An aspartate in a loop of the target, a septal ring lytic transglycosylase RlpA family protein from Legionella, lay between two lysines of the starting antibody Fv, one from each chain. All structures and binding effects described here were computed predictions, plausible estimates rather than measurements.

Target sequence: MYAMTAAHPTLPFATRVRVKNLNNGRTILVRITDRGPFLSNRIIDLSFAAAKKLGIKGIAPVEIEVV

Starting Fv: VH: QVQLQQSGSELVRPGASVKLSCKASGYTFLGAKMHWVKQRPGQGLEWIGTINPYYGYAYYDEKFKNKATLTVDTSSSTAFMQLSSLTSEDSAVYFCTRSSVDDDYYFYFAYWGQGTLVTVSA VL: QAVVTQESALTTSPGETVTLTCRSSTGAVTESNFANWVQEKPDHFFTGLIGDTTNRVPGVPARFSGSLIGHKAALTITGAQTEDESVYFCALKYDTSDVFGGGTKLTVL

A model of the two together, with the target as the first chain:
């Protein structure tokens, strides 16, 4: 099974996380592969493909759940 | 076909700066991170840093934080590394290398440029 | 300050199976290190072989495989060929850095 990627400030690398776009209800599964973001208004940075699949352009409200 | 074409060799004096380029083709530039790697004879490979072209931010190995600056120009699908305050220790071959695109498991160093020789000489 | 250690040199023969290893100074190598293997051929010609511990980069021959063996990452060449004579680097991802091993020079006689 292949998963898209994201950066997270603290979750262990390779952790699988479900991300829900609260604006449109879409969800995807990502693996944590990098550190960041280190900005107070962001909790996770999605890869380009992950953001596209989730329907995100720029910043959007999301909910994350460790799987 | 993925290609990473690096700029030509540089002969520079100590104290100067140099900006190396890495032009990417054959893939969606925003979809893969770009890494920079240093190779000196007999010293193996050193990771310098990584830039995420989608967000435009970079992170670096501690040894290179005050030496290297990574940027991208997404309109030309080109990554850059500037090396500042050059010394003889900076004489090396420098590579750009790309991770896999987003649809696969992560290959951090999947595709490599041909390298750029930087020689720092008085 | 992680150090990644590889055999400095190994010798094999065509048709033999050889395994190169990659050890972390910080402890056991796990999936979280996303082990990568890279081949260097003469004149600084680098190609990726394995990423994410086990996955071949597209186009890499099936004789190359990656695994975790004991507490190390491993690259196994099953049925080595003369063109496999190269230097092989592993790289391990840590929290804020990627660290290369010193490289293994593989000779195929």
């Amino acid at each position: 099974m292949y998963a898209m990627t994201a950066a997270h400030p603290t979750l262990p690398f390779a952790t699988r996380v479900r991300v829900k776009n609260l604006n449109n209800g879409r969800t995807i599964l990502v693996r944590i592969t990098d550190r960041g973001p280190f900005l107070s208004n962001r909790i996770i940075d999605l890869s380009f493909a992950a953001a596209k699949k989730l329907g995100i352009k720029g910043i959007a409200p999301v909910e994350i759940e460790v799987v | 076909q993925v290609q990473l074409q690096q700029s030509g060799s540089e002969l520079v004096r100590p104290g100067a700066s140099v900006k190396l380029s890495c032009k990417a083709s054959g893939y969606t530039f925003l979809g893969a991170k770009m890494h920079w790697v240093k190779q000196r004879p007999g010293q193996g490979l050193e990771w310098i840093g990584t830039i995420n072209p989608y967000y435009g931010y970079a992170y670096y190995d501690e040894k290179f934080k005050n030496k290297a600056t990574l940027t991208v120009d997404t309109s030309s699908s080109t990554a850059f590394m500037q090396l500042s305050s050059l010394t003889s220790e900076d004489s090396a071959v420098y590579f750009c290398t790309r991770s896999s695109v987003d649809d696969d498991y992560y290959f951090y160093f999947a595709y490599w440029g041909q390298g750029t020789l930087v020689t720092v000489s008085a | 300050q992680a150090v990644v250690t590889q055999e400095s040199a190994l010798t094999t023969s065509p048709g033999e199976t050889v395994t190169l290893t990659c050890r972390s100074s910080t402890g056991a190598v796990t999936e979280s290190n996303f082990a990568n293997w890279v081949q260097e051929k003469p004149d600084h010609f680098f190609t990726g072989l394995i990423g994410d511990t086990t996955n071949r980069v597209p186009g890499v021959p099936a004789r190359f495989s990656g695994s975790l063996i004991g507490h190390k990452a491993a690259l196994t060449i099953t049925g080595a060929q003369t063109e496999d004579e190269s230097v092989y680097f592993c790289a391990l991802k840590y929290d804020t850095s990627d660290v290369f091993g010193g490289g293994t020079k593989l000779t195929v006689l």

Residues were numbered sequentially along each chain, not by an antibody scheme. Each candidate was made from, and compared with, the best design so far, termed the template.

## Candidate 1: heavy-chain 108

Heavy-chain Tyr108→Leu replaced a CDR-H3 residue that hydrogen-bonded to the backbone of target Thr33. The predicted effect on binding was an improvement, and the mutation was carried forward. Leucine made no lasting target contact, so the contacts did not explain the gain, although the hydrogen bond was evidently dispensable.

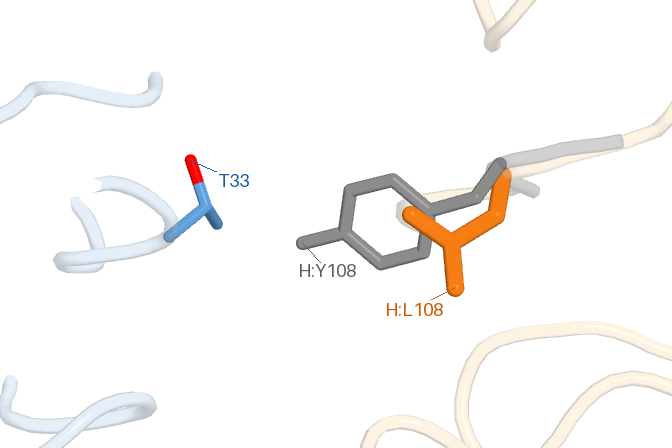
Heavy-chain Tyr108→Leu beside target Thr33, with the old side chain gray, the new one orange and target residues blue. Dashes in these pictures mark polar contacts in a single prediction; the discussion ignores those that don't recur across predictions.

## Candidate 2: heavy-chain 106

Heavy-chain Tyr106→Trp enlarged a CDR-H3 ring that rested on target Thr33. The mutation was predicted to be roughly affinity-neutral and was not retained. Tryptophan lay against the same threonine, suggesting room for a larger ring but little benefit from it.

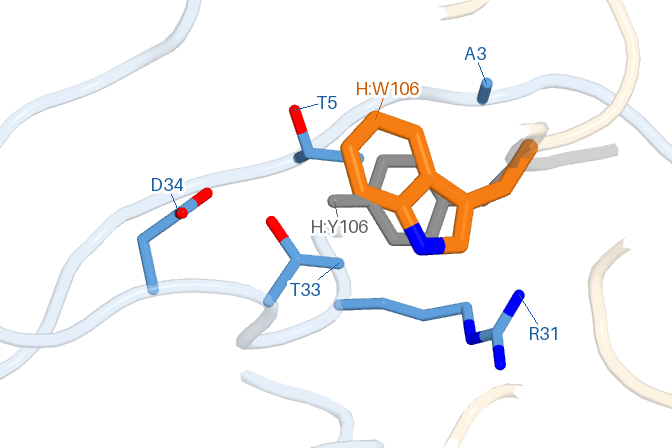
Heavy-chain Tyr106→Trp with target Thr5, Arg31, Thr33 and Asp34.

## Candidate 3: light-chain 95

Light-chain Asp95→Tyr altered a CDR-L3 residue salt-bridged to target Arg35. As modelled, it impaired binding and was discarded. Tyrosine packed against Arg35 and hydrogen-bonded to the backbone of target Pro9, while heavy-chain Asp102 reached target Ala49. These contacts apparently could not replace the charge pair.

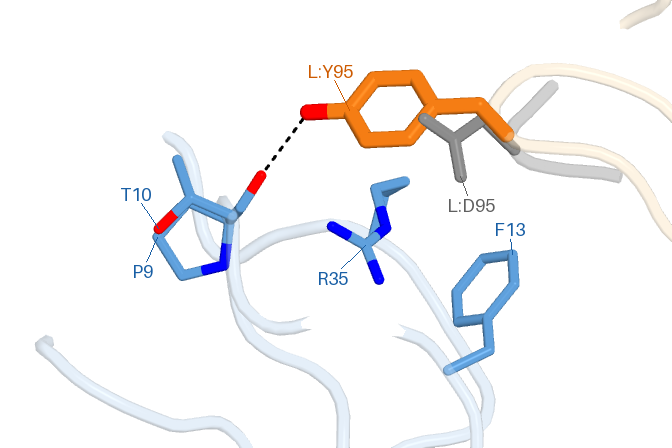
Light-chain Asp95→Tyr with target Pro9, Phe13 and Arg35.

## Candidate 4: heavy-chain 28 and light-chain 52

In heavy-chain Thr28→His + light-chain Asp52→Glu, the original CDR-H1 threonine lay against target Phe48, and the CDR-L2 aspartate paired with target Arg31. Applied to the template, the pair was predicted to disfavor binding and was rejected. Histidine kept Phe48 and added packing and a backbone hydrogen bond with target Tyr2; glutamate kept the salt bridge and packed against Arg31. The added contacts left the decline unexplained.

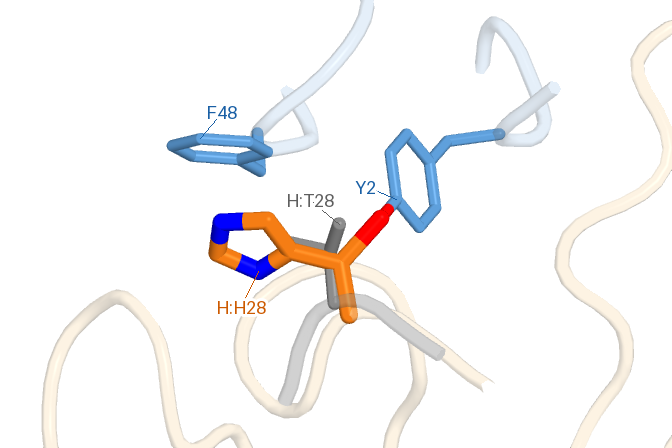
Heavy-chain Thr28→His with target Tyr2 and Phe48.

## Candidate 5: heavy-chain 34 and 106

Heavy-chain Met34→Ile + Tyr106→Phe changed a CDR-H1 residue with no stable target contact and the ring on target Thr33. After these mutations, the Fv was expected to bind more tightly, and both entered the template. Isoleucine stayed off the target, and phenylalanine still covered Thr33, a contact that needed no hydroxyl. Either altered loop support or a less polar ring could have helped.

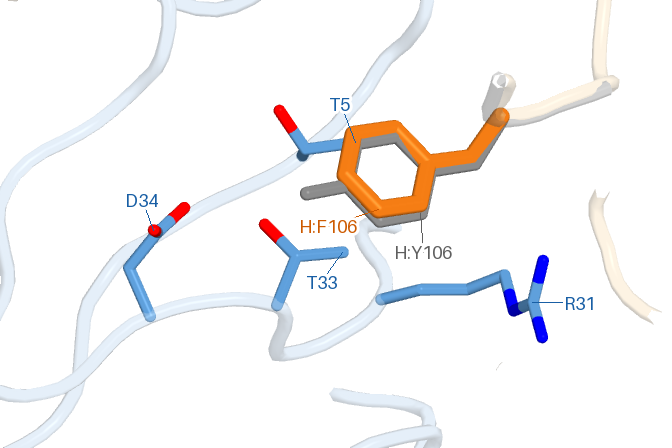
Heavy-chain Tyr106→Phe with target Thr5, Arg31, Thr33 and Asp34.

## Candidate 6: heavy-chain 99 and light-chain 98

Heavy-chain Ser99→Gln + light-chain Asp98→Ser involved CDR-H3 and CDR-L3 residues that did not consistently touch the target. The computed effect on binding was a large reduction, and the template stood. Neither replacement engaged the target, although light-chain Thr96 now met target Arg35. Contacts offered no explanation; the larger glutamine or the lost charge may have disturbed the loops.

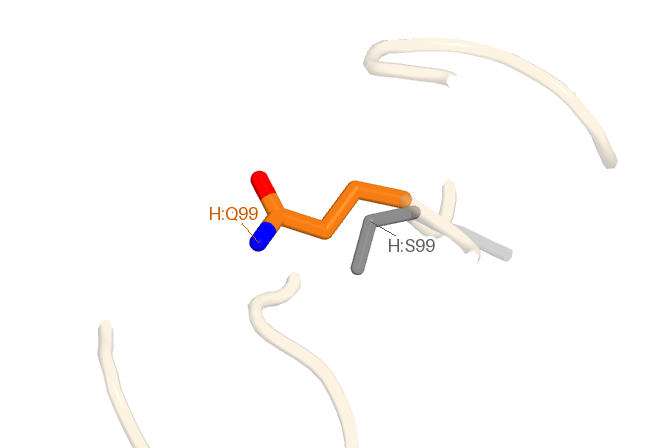
Heavy-chain Ser99→Gln, with no target residue near enough to be drawn.

## Candidate 7: heavy-chain 105 and light-chain 98

Heavy-chain Tyr105→Pro + light-chain Asp98→Ser combined the same light-chain mutation with replacement of a CDR-H3 tyrosine that grazed target Ala3. The pair was classed as affinity-reducing in the prediction and was dropped. Neither new residue held a target contact, while heavy-chain Tyr59 and light-chain Lys93 gained packing against target Asp34. Suspicion fell on the recurring Asp98→Ser, but it was never tested alone.

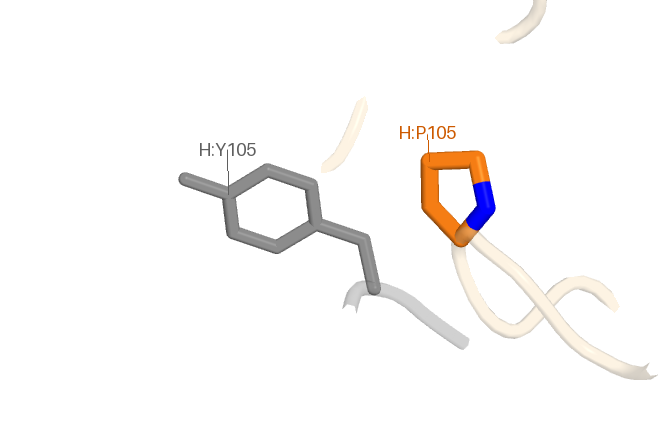
Heavy-chain Tyr105→Pro, with no target residue within drawing range.

## Candidate 8: heavy-chain 103

Heavy-chain Asp103→Pro changed a CDR-H3 residue that brushed target Met1 through Met4. In the model it appeared to impair binding, so the template was kept. Proline settled against Met1, and heavy-chain Thr28 gained a hydrogen bond to target Tyr2. Proline restricts the backbone, and in this loop sequence it may have favored a less suitable shape.

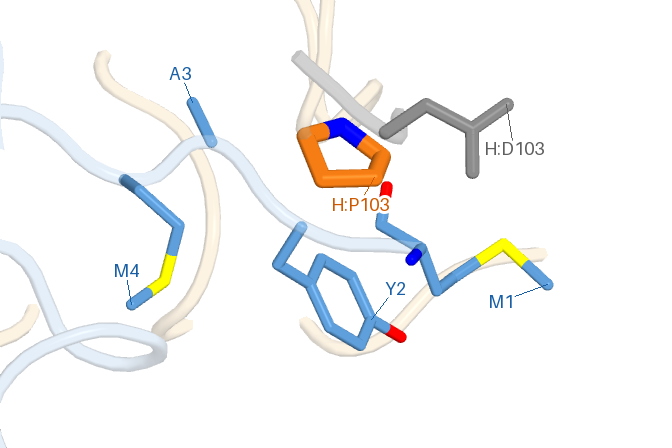
Heavy-chain Asp103→Pro with target Met1, Tyr2, Ala3 and Met4.

## Candidate 9: heavy-chain 106 and light-chain 95

Heavy-chain Phe106→Val + light-chain Asp95→Asn altered the partners of target Thr33 and Arg35, respectively. The combination disfavored predicted binding and was set aside. Valine still touched Thr33, asparagine packed against and hydrogen-bonded to Arg35, and heavy-chain Tyr57 gained a hydrogen bond to target Asp45. The missing salt bridge was a plausible cause, as in candidate 3, though the smaller valine may have contributed.

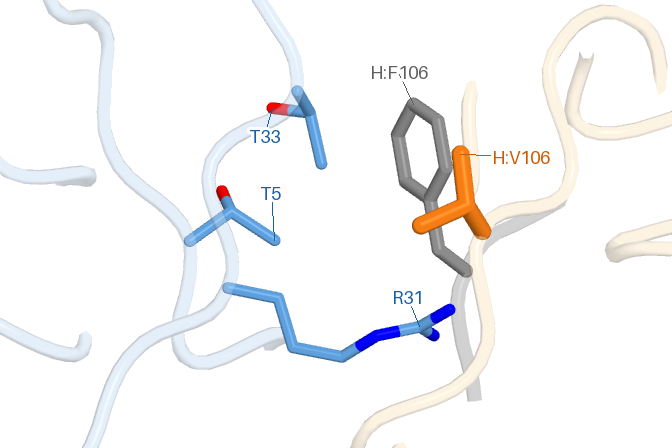
Heavy-chain Phe106→Val with target Thr5, Arg31 and Thr33.

## Candidate 10: heavy-chain 54

Heavy-chain Tyr54→Met replaced a CDR-H2 ring spanning target Ser47, Phe48 and Ala51. The resulting Fv was predicted to bind more loosely and was not pursued. Methionine retained only Phe48. Heavy-chain Lys33 gained packing on target Asp34, and heavy-chain Asp102 a hydrogen bond to the target Ala49 backbone, but a flexible chain seemed a poor substitute for a broad ring against this helix.

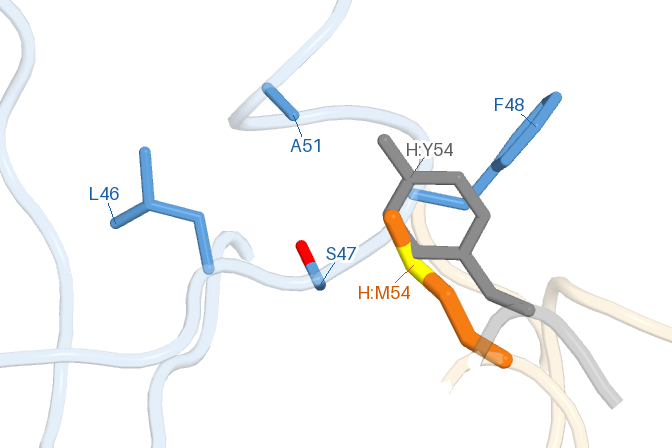
Heavy-chain Tyr54→Met with target Leu46, Ser47, Phe48 and Ala51.

## Candidate 11: heavy-chain 55 and 102

Heavy-chain Tyr55→Glu + Asp102→Gln removed a CDR-H2 tyrosine that covered target Asp45 and Leu46 and hydrogen-bonded to the latter's backbone, along with a CDR-H3 aspartate that skimmed target Met1 to Ala3. Judged against the template, the predicted effect was a reduction in binding, and neither was kept.

Glutamate formed a salt bridge with target Arg42 but lay near the like-charged Asp45, and glutamine had no persistent contact. Heavy-chain Thr28 left target Phe48, while heavy-chain Asp104 gained a backbone hydrogen bond with target Arg31. Repulsion and lost ring packing may have outweighed the new bonds.

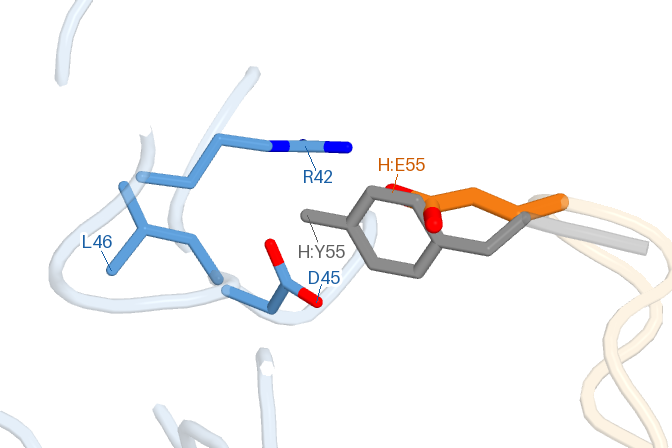
Heavy-chain Tyr55→Glu with target Arg42, Asp45 and Leu46.

## Candidate 12: heavy-chain 33 and light-chain 34

Heavy-chain Lys33→Asn + light-chain Phe34→Tyr changed a CDR-H1 lysine salt-bridged to target Asp34 and a CDR-L1 ring against target Phe13, Ala14 and Thr33. The prediction marked the pair as strongly affinity-reducing, and it was rejected. Tyrosine preserved the packing and added hydrogen bonds to the backbones of target Ala14 and Ile32, whereas the short, neutral asparagine scarcely reached Asp34. The broken salt bridge was the likelier cause, although the mutations were not separated.

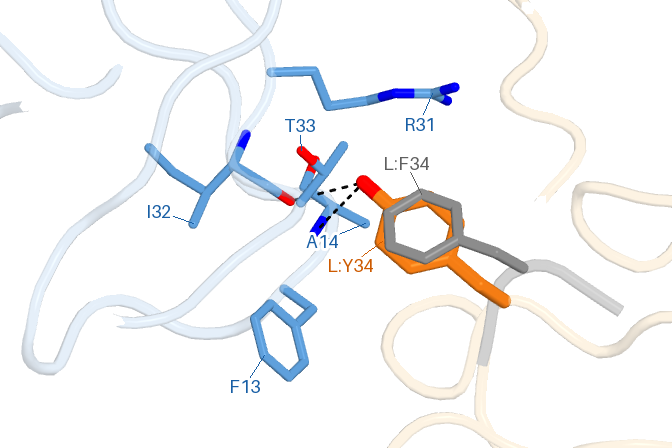
Light-chain Phe34→Tyr with target Phe13, Ala14, Ile32 and Thr33.

## Candidate 13: heavy-chain 105

Heavy-chain Tyr105→Leu revisited the residue in marginal contact with target Ala3. The modelled mutation left binding essentially unaffected, and the template remained. Leucine touched Ala3 just as lightly, suggesting that the ring contributed little directly.

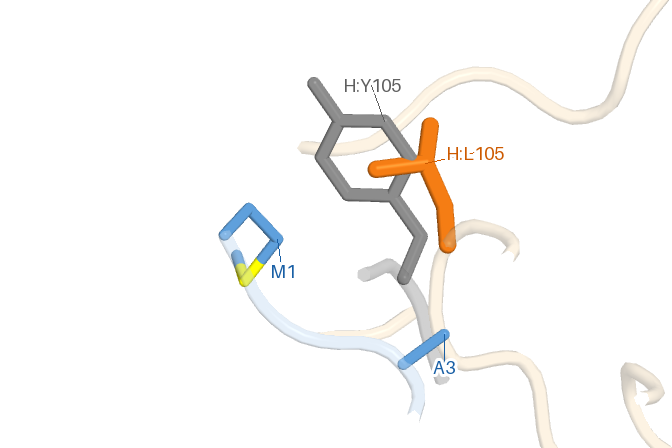
Heavy-chain Tyr105→Leu with target Met1 and Ala3.

## Candidate 14: heavy-chain 54 and light-chain 34

Heavy-chain Tyr54→Phe + light-chain Phe34→Gln altered the ring on target Ser47, Phe48 and Ala51 and the ring on target Phe13, Ala14 and Thr33. Together they were predicted to disfavor binding strongly and were discarded. The new phenylalanine lost Ser47; glutamine packed against Thr33 and hydrogen-bonded to its backbone but lost Phe13 and Ala14. Heavy-chain Tyr57 gained a hydrogen bond to target Asp45, and light-chain Lys93 packing on target Asp34. Reduced nonpolar coverage probably mattered, though each mutation's share was unknown.

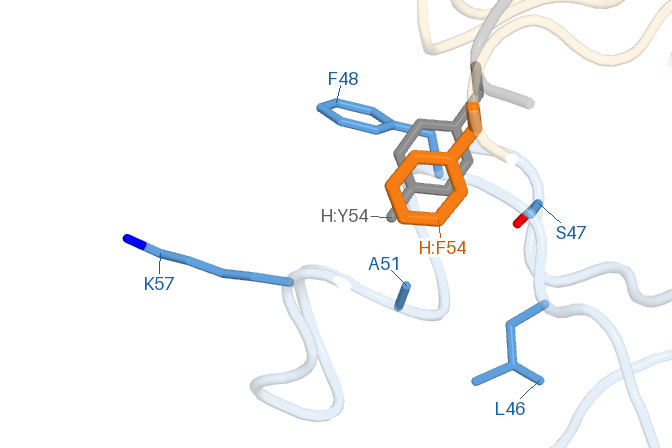
Heavy-chain Tyr54→Phe with target Ser47, Phe48 and Ala51.

## Candidate 15: heavy-chain 28 and 59

Heavy-chain Thr28→Leu + Tyr59→Met replaced a residue against target Phe48 and a CDR-H2 hydrogen-bond partner of target Asp34. Afterward the Fv was expected to bind much as before, so the template was unchanged. Leucine kept Phe48, methionine only brushed target Arg35, and heavy-chain Asp103 gained contact with target Met1. The hydrogen bond seemed expendable, unless other changes offset its loss.

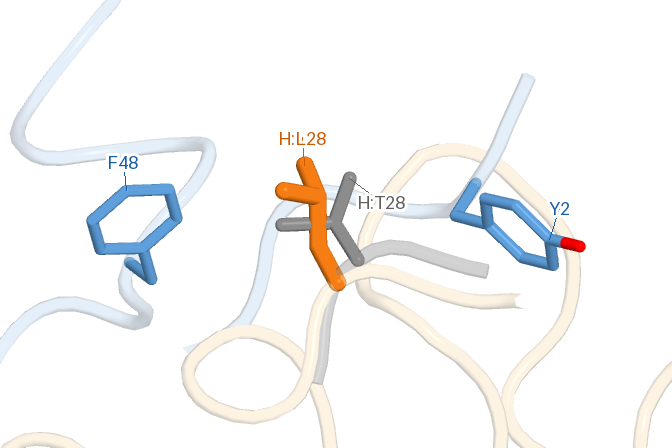
Heavy-chain Thr28→Leu with target Tyr2 and Phe48.

## Candidate 16: heavy-chain 101 and 106

Heavy-chain Val101→Lys + Phe106→Leu changed CDR-H3 residues that grazed target Ala3 and rested on target Thr33, respectively. The computed effect was a reduction in binding, and both were dropped. Lysine made no stable contact and leucine stayed on Thr33, while heavy-chain Asp104 and light-chain Lys93 gained packing on target Ala3 and Asp34. As in candidate 9, losing the ring may have been costly, but a second mutation confounded the comparison.

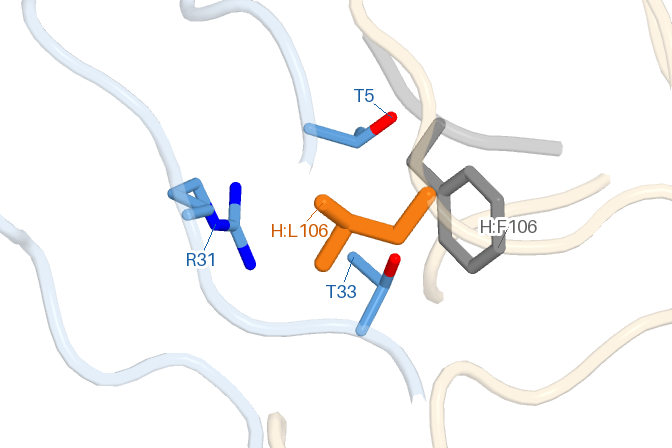
Heavy-chain Phe106→Leu with target Thr5, Arg31 and Thr33.

## Candidate 17: heavy-chain 103 and 105

Heavy-chain Asp103→Pro + Tyr105→Pro replaced two CDR-H3 residues in light contact with the target's first four residues. The pair was predicted to be affinity-enhancing and became part of the template. Pro103 packed against target Met4, as did heavy-chain Asp102, while Pro105 had no lasting contact. Heavy-chain Lys33 gained packing on target Asp34, and heavy-chain Tyr57 a hydrogen bond to target Asp45.

Each proline had previously appeared in a poorer candidate, and Pro103 without Pro105 had met target Met1 instead. Together they may have held the loop in a shape that fitted the strand around Met4.

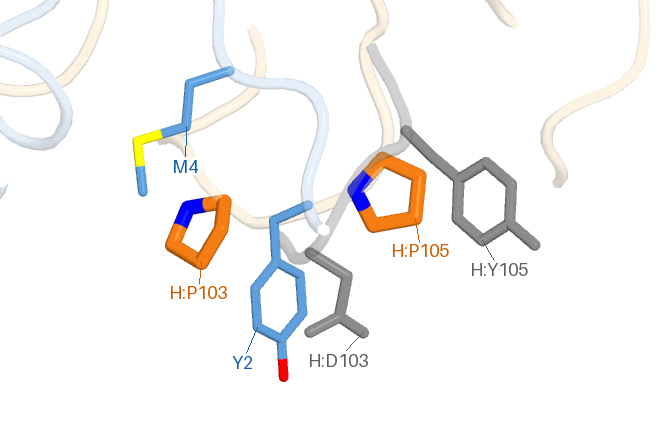
Heavy-chain Asp103→Pro + Tyr105→Pro with target Tyr2 and Met4.

## Candidate 18: heavy-chain 103 and light-chain 94

Heavy-chain Pro103→Ala + light-chain Tyr94→Asn changed the proline on target Met4 and a CDR-L3 residue at the edge of target Phe13. As modelled, the pair greatly impaired binding and was rejected. Alanine only skimmed target Ala3 to Thr5, and asparagine still grazed Phe13. Heavy-chain Asp102 lost its packing and backbone hydrogen bond with Thr5 and met target Ala49, while heavy-chain Tyr57 lost its bond to target Asp45. This was consistent with a loosened CDR-H3, although the light-chain mutation could also have been responsible.

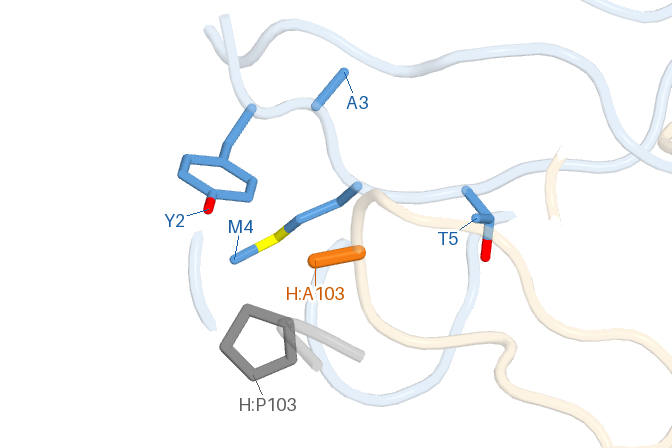
Heavy-chain Pro103→Ala with target Tyr2, Ala3, Met4 and Thr5.

## The resulting design and the target's preferences

Candidate 17 was the best design overall, carrying heavy-chain Met34→Ile + Asp103→Pro + Tyr105→Pro + Tyr106→Phe + Tyr108→Leu. It was predicted to bind far better than the starting Fv, with a confidently modelled interface.

Final Fv: VH: QVQLQQSGSELVRPGASVKLSCKASGYTFLGAKIHWVKQRPGQGLEWIGTINPYYGYAYYDEKFKNKATLTVDTSSSTAFMQLSSLTSEDSAVYFCTRSSVDPDPFFLFAYWGQGTLVTVSA VL: QAVVTQESALTTSPGETVTLTCRSSTGAVTESNFANWVQEKPDHFFTGLIGDTTNRVPGVPARFSGSLIGHKAALTITGAQTEDESVYFCALKYDTSDVFGGGTKLTVL

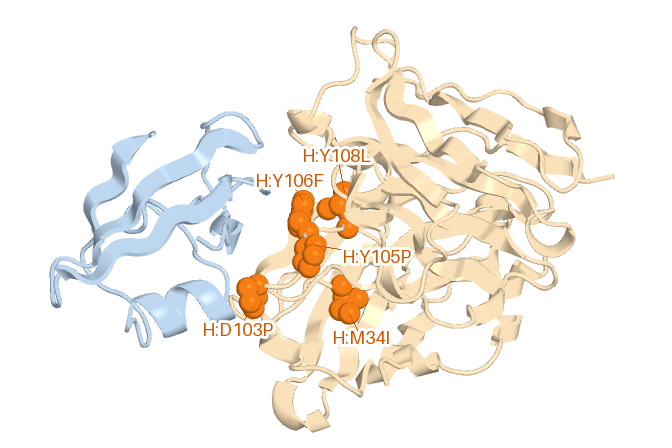
The final complex, with the target pale blue, the Fv pale orange and side chains differing from the start as orange spheres.

The predictions favored complementary charges at the target's charged residues: heavy-chain Lys33 and light-chain Lys93 at Asp34, light-chain Asp95 at Arg35, and light-chain Asp52 at Arg31. They also favored aromatic coverage, with heavy-chain Tyr54 across target Ser47, Phe48 and Ala51, heavy-chain Tyr55 on target Asp45 and Leu46, a ring at heavy-chain 106 on target Thr33, and light-chain Phe34 over target Phe13 and Ala14. Several of these preferences rested on paired mutations, and light-chain Lys93 was never varied.

In CDR-H3, the models preferred leucine to tyrosine at 108 and prolines at both 103 and 105, an arrangement in which heavy-chain Asp102 hydrogen-bonded to target Thr5 and Ser47. They argued against neutralizing salt bridges, replacing the central rings with aliphatic or polar chains, placing an acid beside target Asp45, and assuming that residues without target contacts could be changed freely.